# Side-chain substitutions in a minibinder for hydrogenase expression/formation protein

The target, a bacterial hydrogenase expression/formation protein: MSHNILVLGVGNVLLADEGAGVRVVEQLQRRYVFPPQVELIDGGTMGLDLLGYLDDKTHLFIVDAIISRKPPGSVVIEKLSDPPAYFRQKISPHQIGLSELLAVASMQDCLPPDITLFGIVPLDLATGLEMSCEVSRAVEQVVLAVVKELALLGVEGSAVSC

The starting binder: NFLFFLFFSSYNFIIKEFKRLKKEGDKDGLRRLYGKFEKLKSFYEFLVENFGDSEDEIIKYQLRLARAFFFRLKRNFEKAFQ

Modelled complex:
Amino acid sequence: MSHNILVLGVGNVLLADEGAGVRVVEQLQRRYVFPPQVELIDGGTMGLDLLGYLDDKTHLFIVDAIISRKPPGSVVIEKLSDPPAYFRQKISPHQIGLSELLAVASMQDCLPPDITLFGIVPLDLATGLEMSCEVSRAVEQVVLAVVKELALLGVEGSAVSC
Amino acid sequence: NFLFFLFFSSYNFIIKEFKRLKKEGDKDGLRRLYGKFEKLKSFYEFLVENFGDSEDEIIKYQLRLARAFFFRLKRNFEKAFQ
């Protein structure tokens, strides 16, 4: 069985913890070399322009700062049964764009069948490049979680020696 | 706007034919289809030049969607010809 996995980090790195999803992808890109079946994408706030990256993927890992009643810095990992609907009620502009992307991808029959959210609950959304300590720890936790989930799919990454 | 409808109709034809020709392994068919994609590229550029500064929210959305569809095709063709 052949897997093609897209790891998509979204968010605005100029708004502190809102960029947490992009920061996870940056860390993965810096720290690991993955086989070609894994595509790591800094999606930023691109929205619909990401549509072509979804083609021919068996798995989509969405890494994003999420709204939740859990404490800031919490990590939520879950399979999404109705991905466009999940993001439809979000407030952030990039999450609205993600909802549009997933809805259009569904209508275009290019939405990957297996979609997992790696969500981080933010603390600080003010203008700035620096993430809060809570979210910085959560980013590290999610980096390791993504590597573990890829390994469970039989896709091992090799750590880059410093 | 009728021009966007025409763009989306052309896109729909090209993406459906791309998927069919790829599934069939028809490399020569894909090369011929690429010519239609290049015409779609010119059409997209025309839409951007003529509507890119529009303040109309519907036209703004249609341009975002046209861009997404154009880049989806572009990426698909690039991967097929690697």
């Amino acid at each position: 069985m052949s897997h093609n996995i897209l790891v998509l980090g979204v968010g605005n790195v100029l708004l502190a913890d809102e960029g947490a999803g992009v920061r996870v992808v940056e860390q993965l890109q810096r720290r690991y070399v993955f086989p070609p079946q894994v595509e790591l994408i800094d999606g930023g706030t691109m929205g619909l322009d990401l549509l072509g990256y979804l083609d021919d993927k068996t798995h989509l890992f969405i890494v994003d700062a999420i709204i939740s009643r859990k404490p800031p810095g919490s990590v939520v990992i879950e399979k999404l049964s109705d991905p466009p609907a999940y993001f439809r009620q979000k407030i952030s502009p990039h999450q609205i764009g993600l909802s549009e992307l997933l809805a259009v991808a569904s209508m275009q029959d290019c939405l990957p069948p297996d979609i997992t959210l790696f969500g981080i609950v933010p603390l600080d959304l003010a203008t700035g490049l620096e993430m809060s300590c809570e979210v910085s720890r959560a980013v590290e936790q999610v980096v390791l979680a993504v590597v573990k989930e890829l390994a469970l799919l039989g896709v091992e990454g090799s750590a880059v020696s410093c | 706007n009728f021009l966007f409808f025409l763009f989306f109709s052309s896109y729909n034809f090209i993406i459906k034919e791309f998927k069919r020709l790829k599934k069939e392994g028809d490399k020569d068919g894909l090369r011929r289809l690429y010519g239609k994609f290049e015409k779609l590229k010119s059409f997209y550029e025309f839409l951007v030049e003529n509507f890119g500064d529009s303040e109309d929210e519907i036209i703004k959305y249609q341009l975002r969607l046209a861009r997404a569809f154009f880049f989806r095709l572009k990426r698909n063709f690039e991967k097929a010809f690697q």

All structures and binding outcomes here were predicted by computer rather than measured.

## Variant 1

The binder substitutions F69→Q, R75→S and N76→K ranked far worse than the starting design, which remained the parent sequence. In the parent's helix 3, F69 lay against target L51, V104 and Q108, R75 formed a salt bridge with target E39, and N76 hydrogen-bonded to target D55. The variant had no reliable docking, so lost packing and charge pairing could only be inferred as causes.

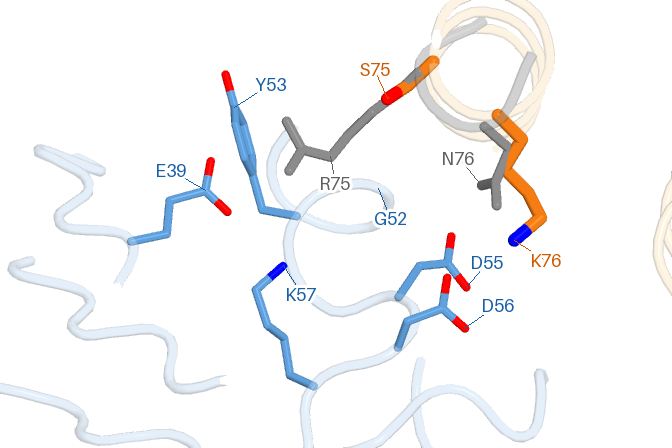
R75→S and N76→K (old side chains gray, new ones orange) with target E39, G52, Y53, D55, D56 and K57 (blue). Each close-up shows one of several predicted models, with close polar atoms joined by dashes; the text goes by what most predictions agree on, which may be fewer bonds.

## Variant 2

With R67→Y, F69→Y and R72→D, the binder ranked far worse and could not be placed with confidence. The parent's R67 and R72 had formed salt bridges with target D49 and D55, respectively. Aspartate at binder position 72 probably turned attraction into repulsion, while tyrosine at 69 would have brought a hydroxyl to a largely hydrophobic patch.

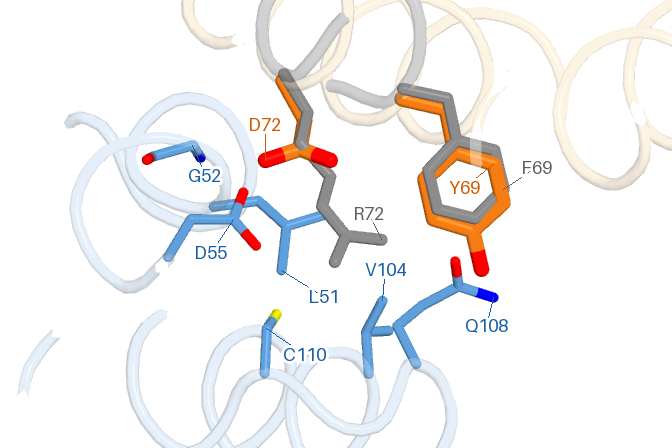
R72→D and F69→Y overlaid on the parent's pose, near target L51, D55, V104 and Q108.

## Variant 3

Combining R67→V, R75→Y and N76→M gave a much worse ranking. Binder Y75 kept the packing against target G52 and Y53, but offered E39 a hydrogen bond in place of a salt bridge. Binder V67 and M76 only grazed target D49 and D55, and binder K19 lost its hydrogen bond to the target's Q108 backbone. Neutral side chains seemed poor replacements for arginines on this acidic surface.

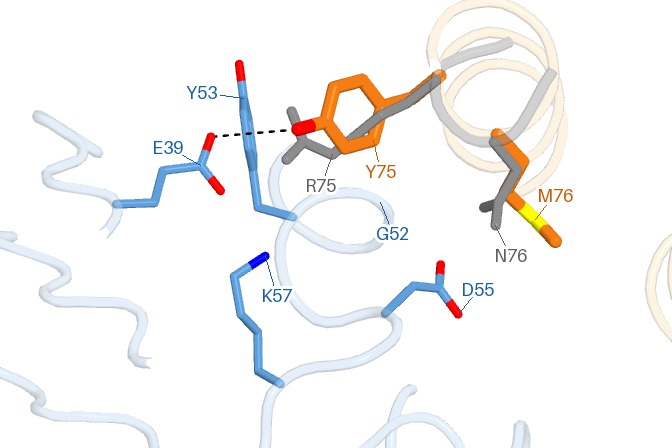
R75→Y and N76→M beside target E39, G52, Y53 and D55.

## Variant 4

A68→K, R75→L and K79→R ranked far below the parent sequence, with no dependable bound structure. The binder's small A68 had rested on target L48, where a long, charged lysine may have fitted badly. Leucine could not reproduce R75's salt bridge to target E39, and arginine kept binder position 79 positive, although the parent's lysine there already sat near a like charge, target K57.

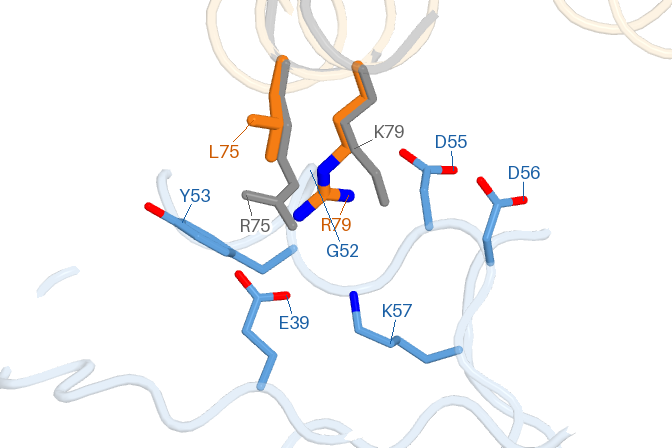
R75→L and K79→R superimposed on the parent's pose, with target E39, Y53, D56 and K57.

## Variant 5

The variant carrying Y11→L, A68→L and R75→Y ranked much worse. In the parent, Y11 reached from helix 1 to pack against and hydrogen-bond with target Q108, a bond leucine's side chain cannot make. Added bulk beside target L48 and the loss of binder R75's charge could also have mattered, but the placement was too uncertain to tell.

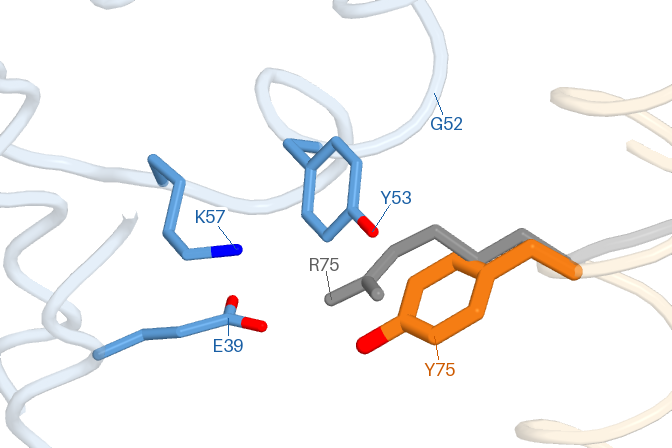
R75→Y laid onto the parent's pose, near target E39, G52, Y53 and K57.

## Variant 6

K60→R, R67→K and N76→Y together ranked far worse. Local contacts did not explain this: binder K67 kept the salt bridge to target D49, Y76 hydrogen-bonded to and packed against target D55, and position 60 had no steady partner before or after. The losses appeared in helix 1, where Y11's packing and K19's hydrogen bond with target Q108 disappeared, along with K22's salt bridge to target D56.

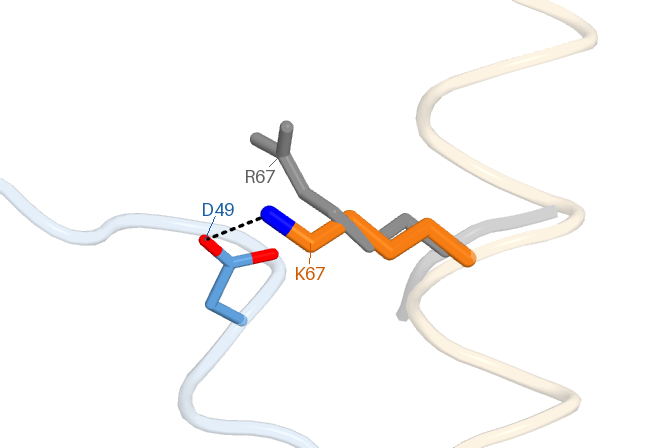
R67→K next to target D49.

## Variant 7

Introducing R64→I, R72→L and K79→R made the ranking much worse and left the docking unresolved. Binder R64 had paired with target E100. R72 had lain along target L51, G52 and C110 while bonding to D55 and Q108. Aliphatic replacements could mimic arginine's hydrocarbon stem but not its charged tip, a plausible reason for the drop.

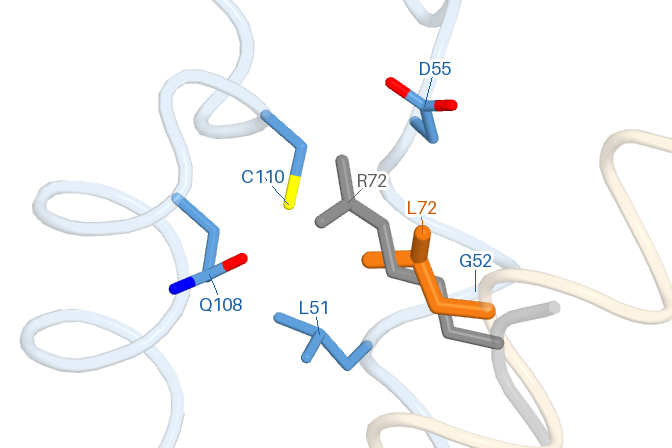
R72→L with target L51, G52, D55, Q108 and C110.

## Variant 8

Y61→W, F69→A and R72→Y ranked far worse, and no trustworthy complex emerged. Binder Y61 had only brushed target L48, E100 and V104, so the other substitutions were likelier causes. Alanine removed the ring that had covered target L51 and V104, and tyrosine had no positive charge to offer target D55.

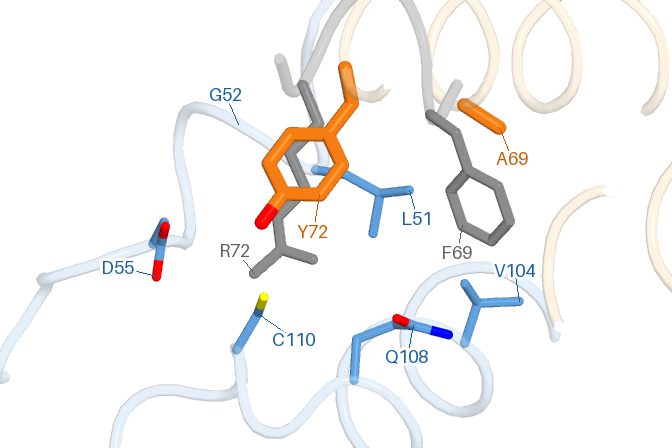
R72→Y and F69→A near target L51, D55, V104 and Q108.

## Variant 9

K19→R, R72→K and R75→K left the binder ranked far below its parent. Binder R19 kept the backbone hydrogen bond to target Q108, and K79 gained a salt bridge to target D56. However, K72 lost target Q108 and C110 while still pairing with D55, and K75 lost the bonds to target E39 and the G52 backbone. Charge alone seemed insufficient, perhaps because arginine's broad guanidinium group can bridge partners that lysine cannot.

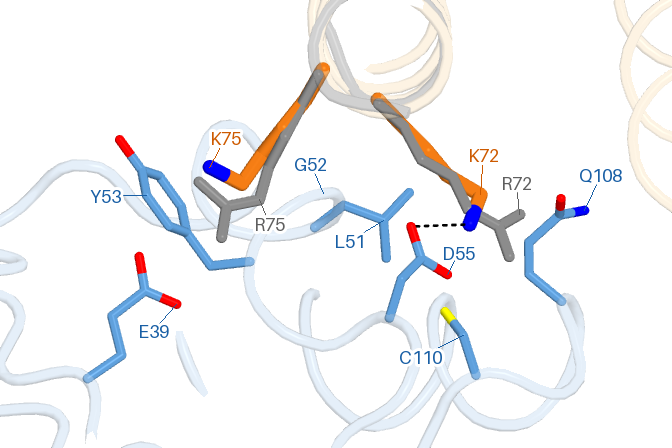
R72→K and R75→K with target E39, G52, D55, Q108 and C110.

## Variant 10

With K22→R, Y61→F and F81→L, the binder ranked better and became the parent sequence. Binder R22 retained the salt bridge to target D56, F61 lightly touched target L48 and E100, and position 81 still made no steady contact. Binder K19 actually lost its hydrogen bond to target Q108. The contacts did not explain the gain, and no single substitution could be credited.

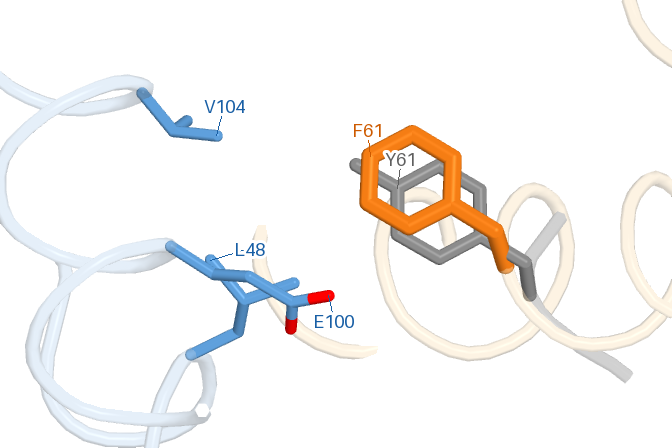
Y61→F beside target L48, E100 and V104.

## Variant 11

R64→K, L65→M and A68→V ranked much worse than the new parent sequence. Binder K64 still paired with target E100, and V68 reached target L51 as well as L48. But M65 gave up leucine's packing against target V104, and binder R67 stopped packing against target D49. The altered shapes may have disturbed how helix 3 sat.

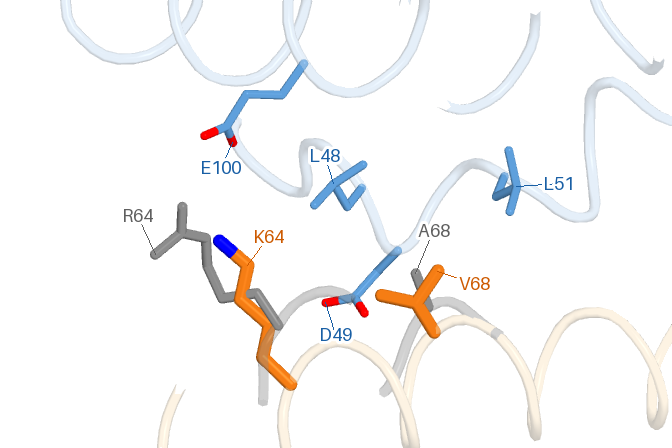
A68→V and R64→K with target L48, D49, L51 and E100.

## Variant 12

The combination of K19→N, R64→L and L65→I ranked far worse. Binder N19 lost an already faint contact with target Q108, L64 forfeited the salt bridge to target E100, and I65 only skimmed target L48 and V104. Isoleucine branches closer to the backbone than leucine, so shape probably mattered here as well as hydrophobicity.

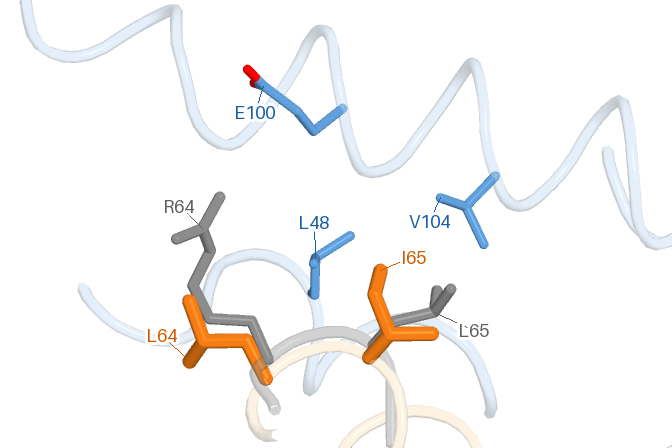
L65→I and R64→L near target L48, E100 and V104.

## Variant 13

F69→L, F71→I and R72→L produced a far worse ranking, without a credible binding arrangement. Binder F71 had made only glancing contact with target D49. The larger costs were presumably R72's bonds to target D55 and Q108, and the broad face of F69, which leucine could only partly replace.

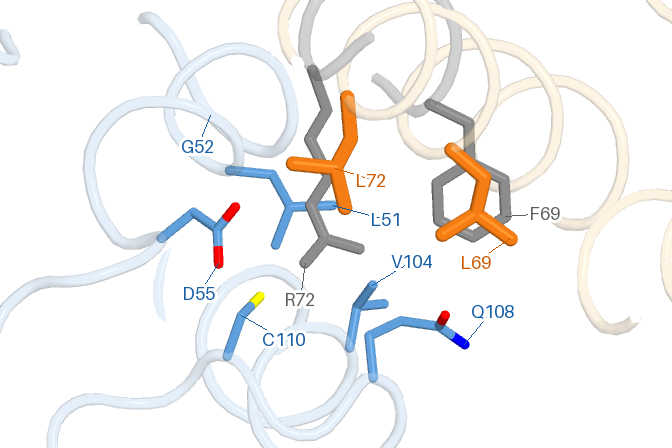
R72→L and F69→L beside target L51, D55, V104 and Q108.

## Variant 14

Carrying Y11→L, F61→R and F69→A, this variant ranked much worse. Binder Y11 and F69 had both engaged target Q108, so replacing them probably stripped support from the same patch. Arginine at binder position 61 might have reached target E100, but there was no reliable structure in which to check.

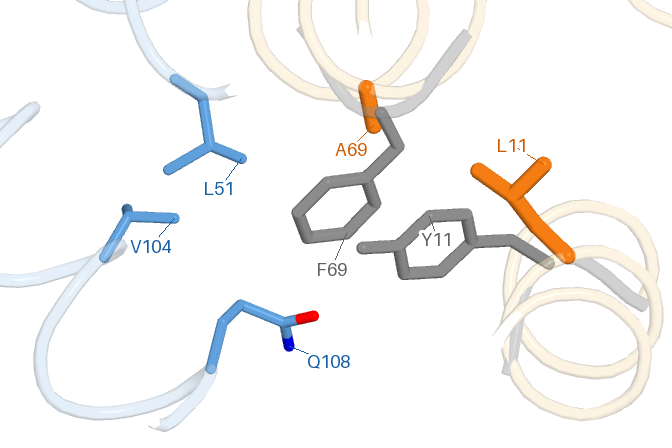
F69→A and Y11→L overlaid on the parent's pose, with target L51, V104 and Q108.

## Variant 15

K19→Y, F61→I and A68→K ranked far below the parent sequence and gave no convincing placement. Binder K19 and F61 had been marginal contacts, whereas A68 sat against target L48. As in variant 4, crowding by lysine was a reasonable suspicion, though it was never tested alone.

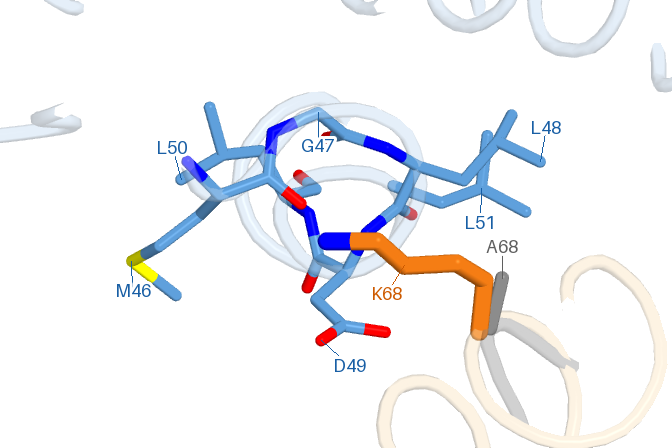
A68→K superimposed on the parent's pose, beside target M46 through L51.

## Variant 16

R32→E, F71→L and N76→L together ranked better and were carried into the parent sequence. Binder L71 packed against target D49, which phenylalanine had hardly reached, and L76 exchanged a hydrogen bond with target D55 for packing. Position 32, in helix 2, had no steady target contact either way. A closer fit beside the retained arginine salt bridges may have helped.

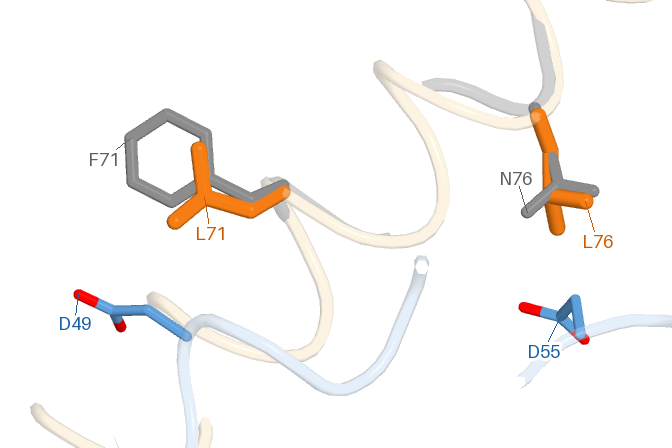
N76→L and F71→L with target D49 and D55.

## Variant 17

Adding F4→I, K39→D and E49→A gave a better ranking, and these substitutions were kept. Binder position 4 lay in helix 1, and 39 and 49 in helix 2. None touched the target consistently before or after, so the contacts offered no explanation. An effect on the binder's own fold was possible.

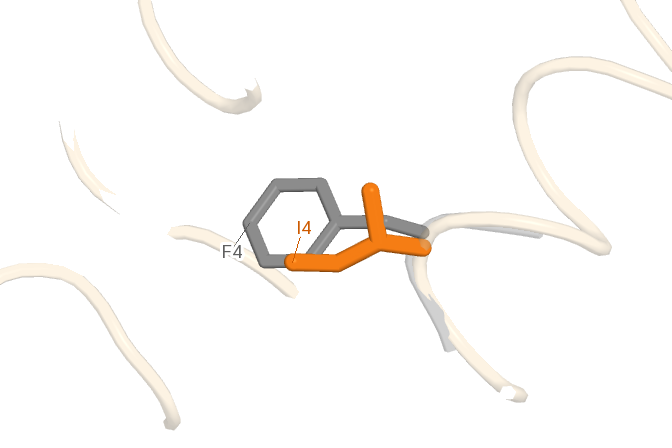
F4→I, with no target residue close enough to be drawn.

## The resulting design

Variant 17 was the best overall and ranked far better than the start. It combined K22→R, Y61→F and F81→L with R32→E, F71→L and N76→L, followed by F4→I, K39→D and E49→A.

Its sequence: NFLIFLFFSSYNFIIKEFKRLRKEGDKDGLRELYGKFEDLKSFYEFLVANFGDSEDEIIKFQLRLARAFFLRLKRLFEKALQ

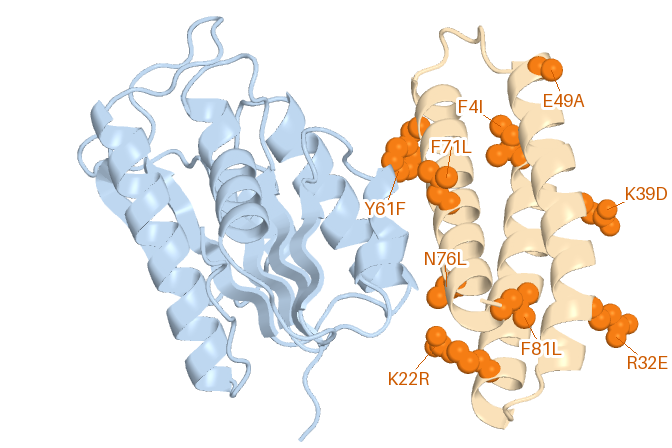
The final complex, with the target pale blue, the binder pale orange and side chains that differ from the start as orange spheres.

## What this target wants from a binder

The predictions favored a helix presenting arginines to the target's acidic residues: binder R64 to E100, R67 to D49, R72 to D55 and R75 to E39. Among these sat hydrophobic side chains of particular shapes: L65 on target V104, a small A68 on target L48, and aromatic F69 across target L51, V104 and Q108. From helix 1, Y11 hydrogen-bonded to target Q108, and a positive residue at 22 paired with target D56.

The favored designs kept that core and changed its surroundings, including leucines at binder positions 71 and 76. The predictions argued against replacing the helix 3 arginines listed above, even with lysine, and against enlarging A68 or altering Y11, L65 or F69. Because substitutions always came in groups, these preferences for individual positions remain inferences.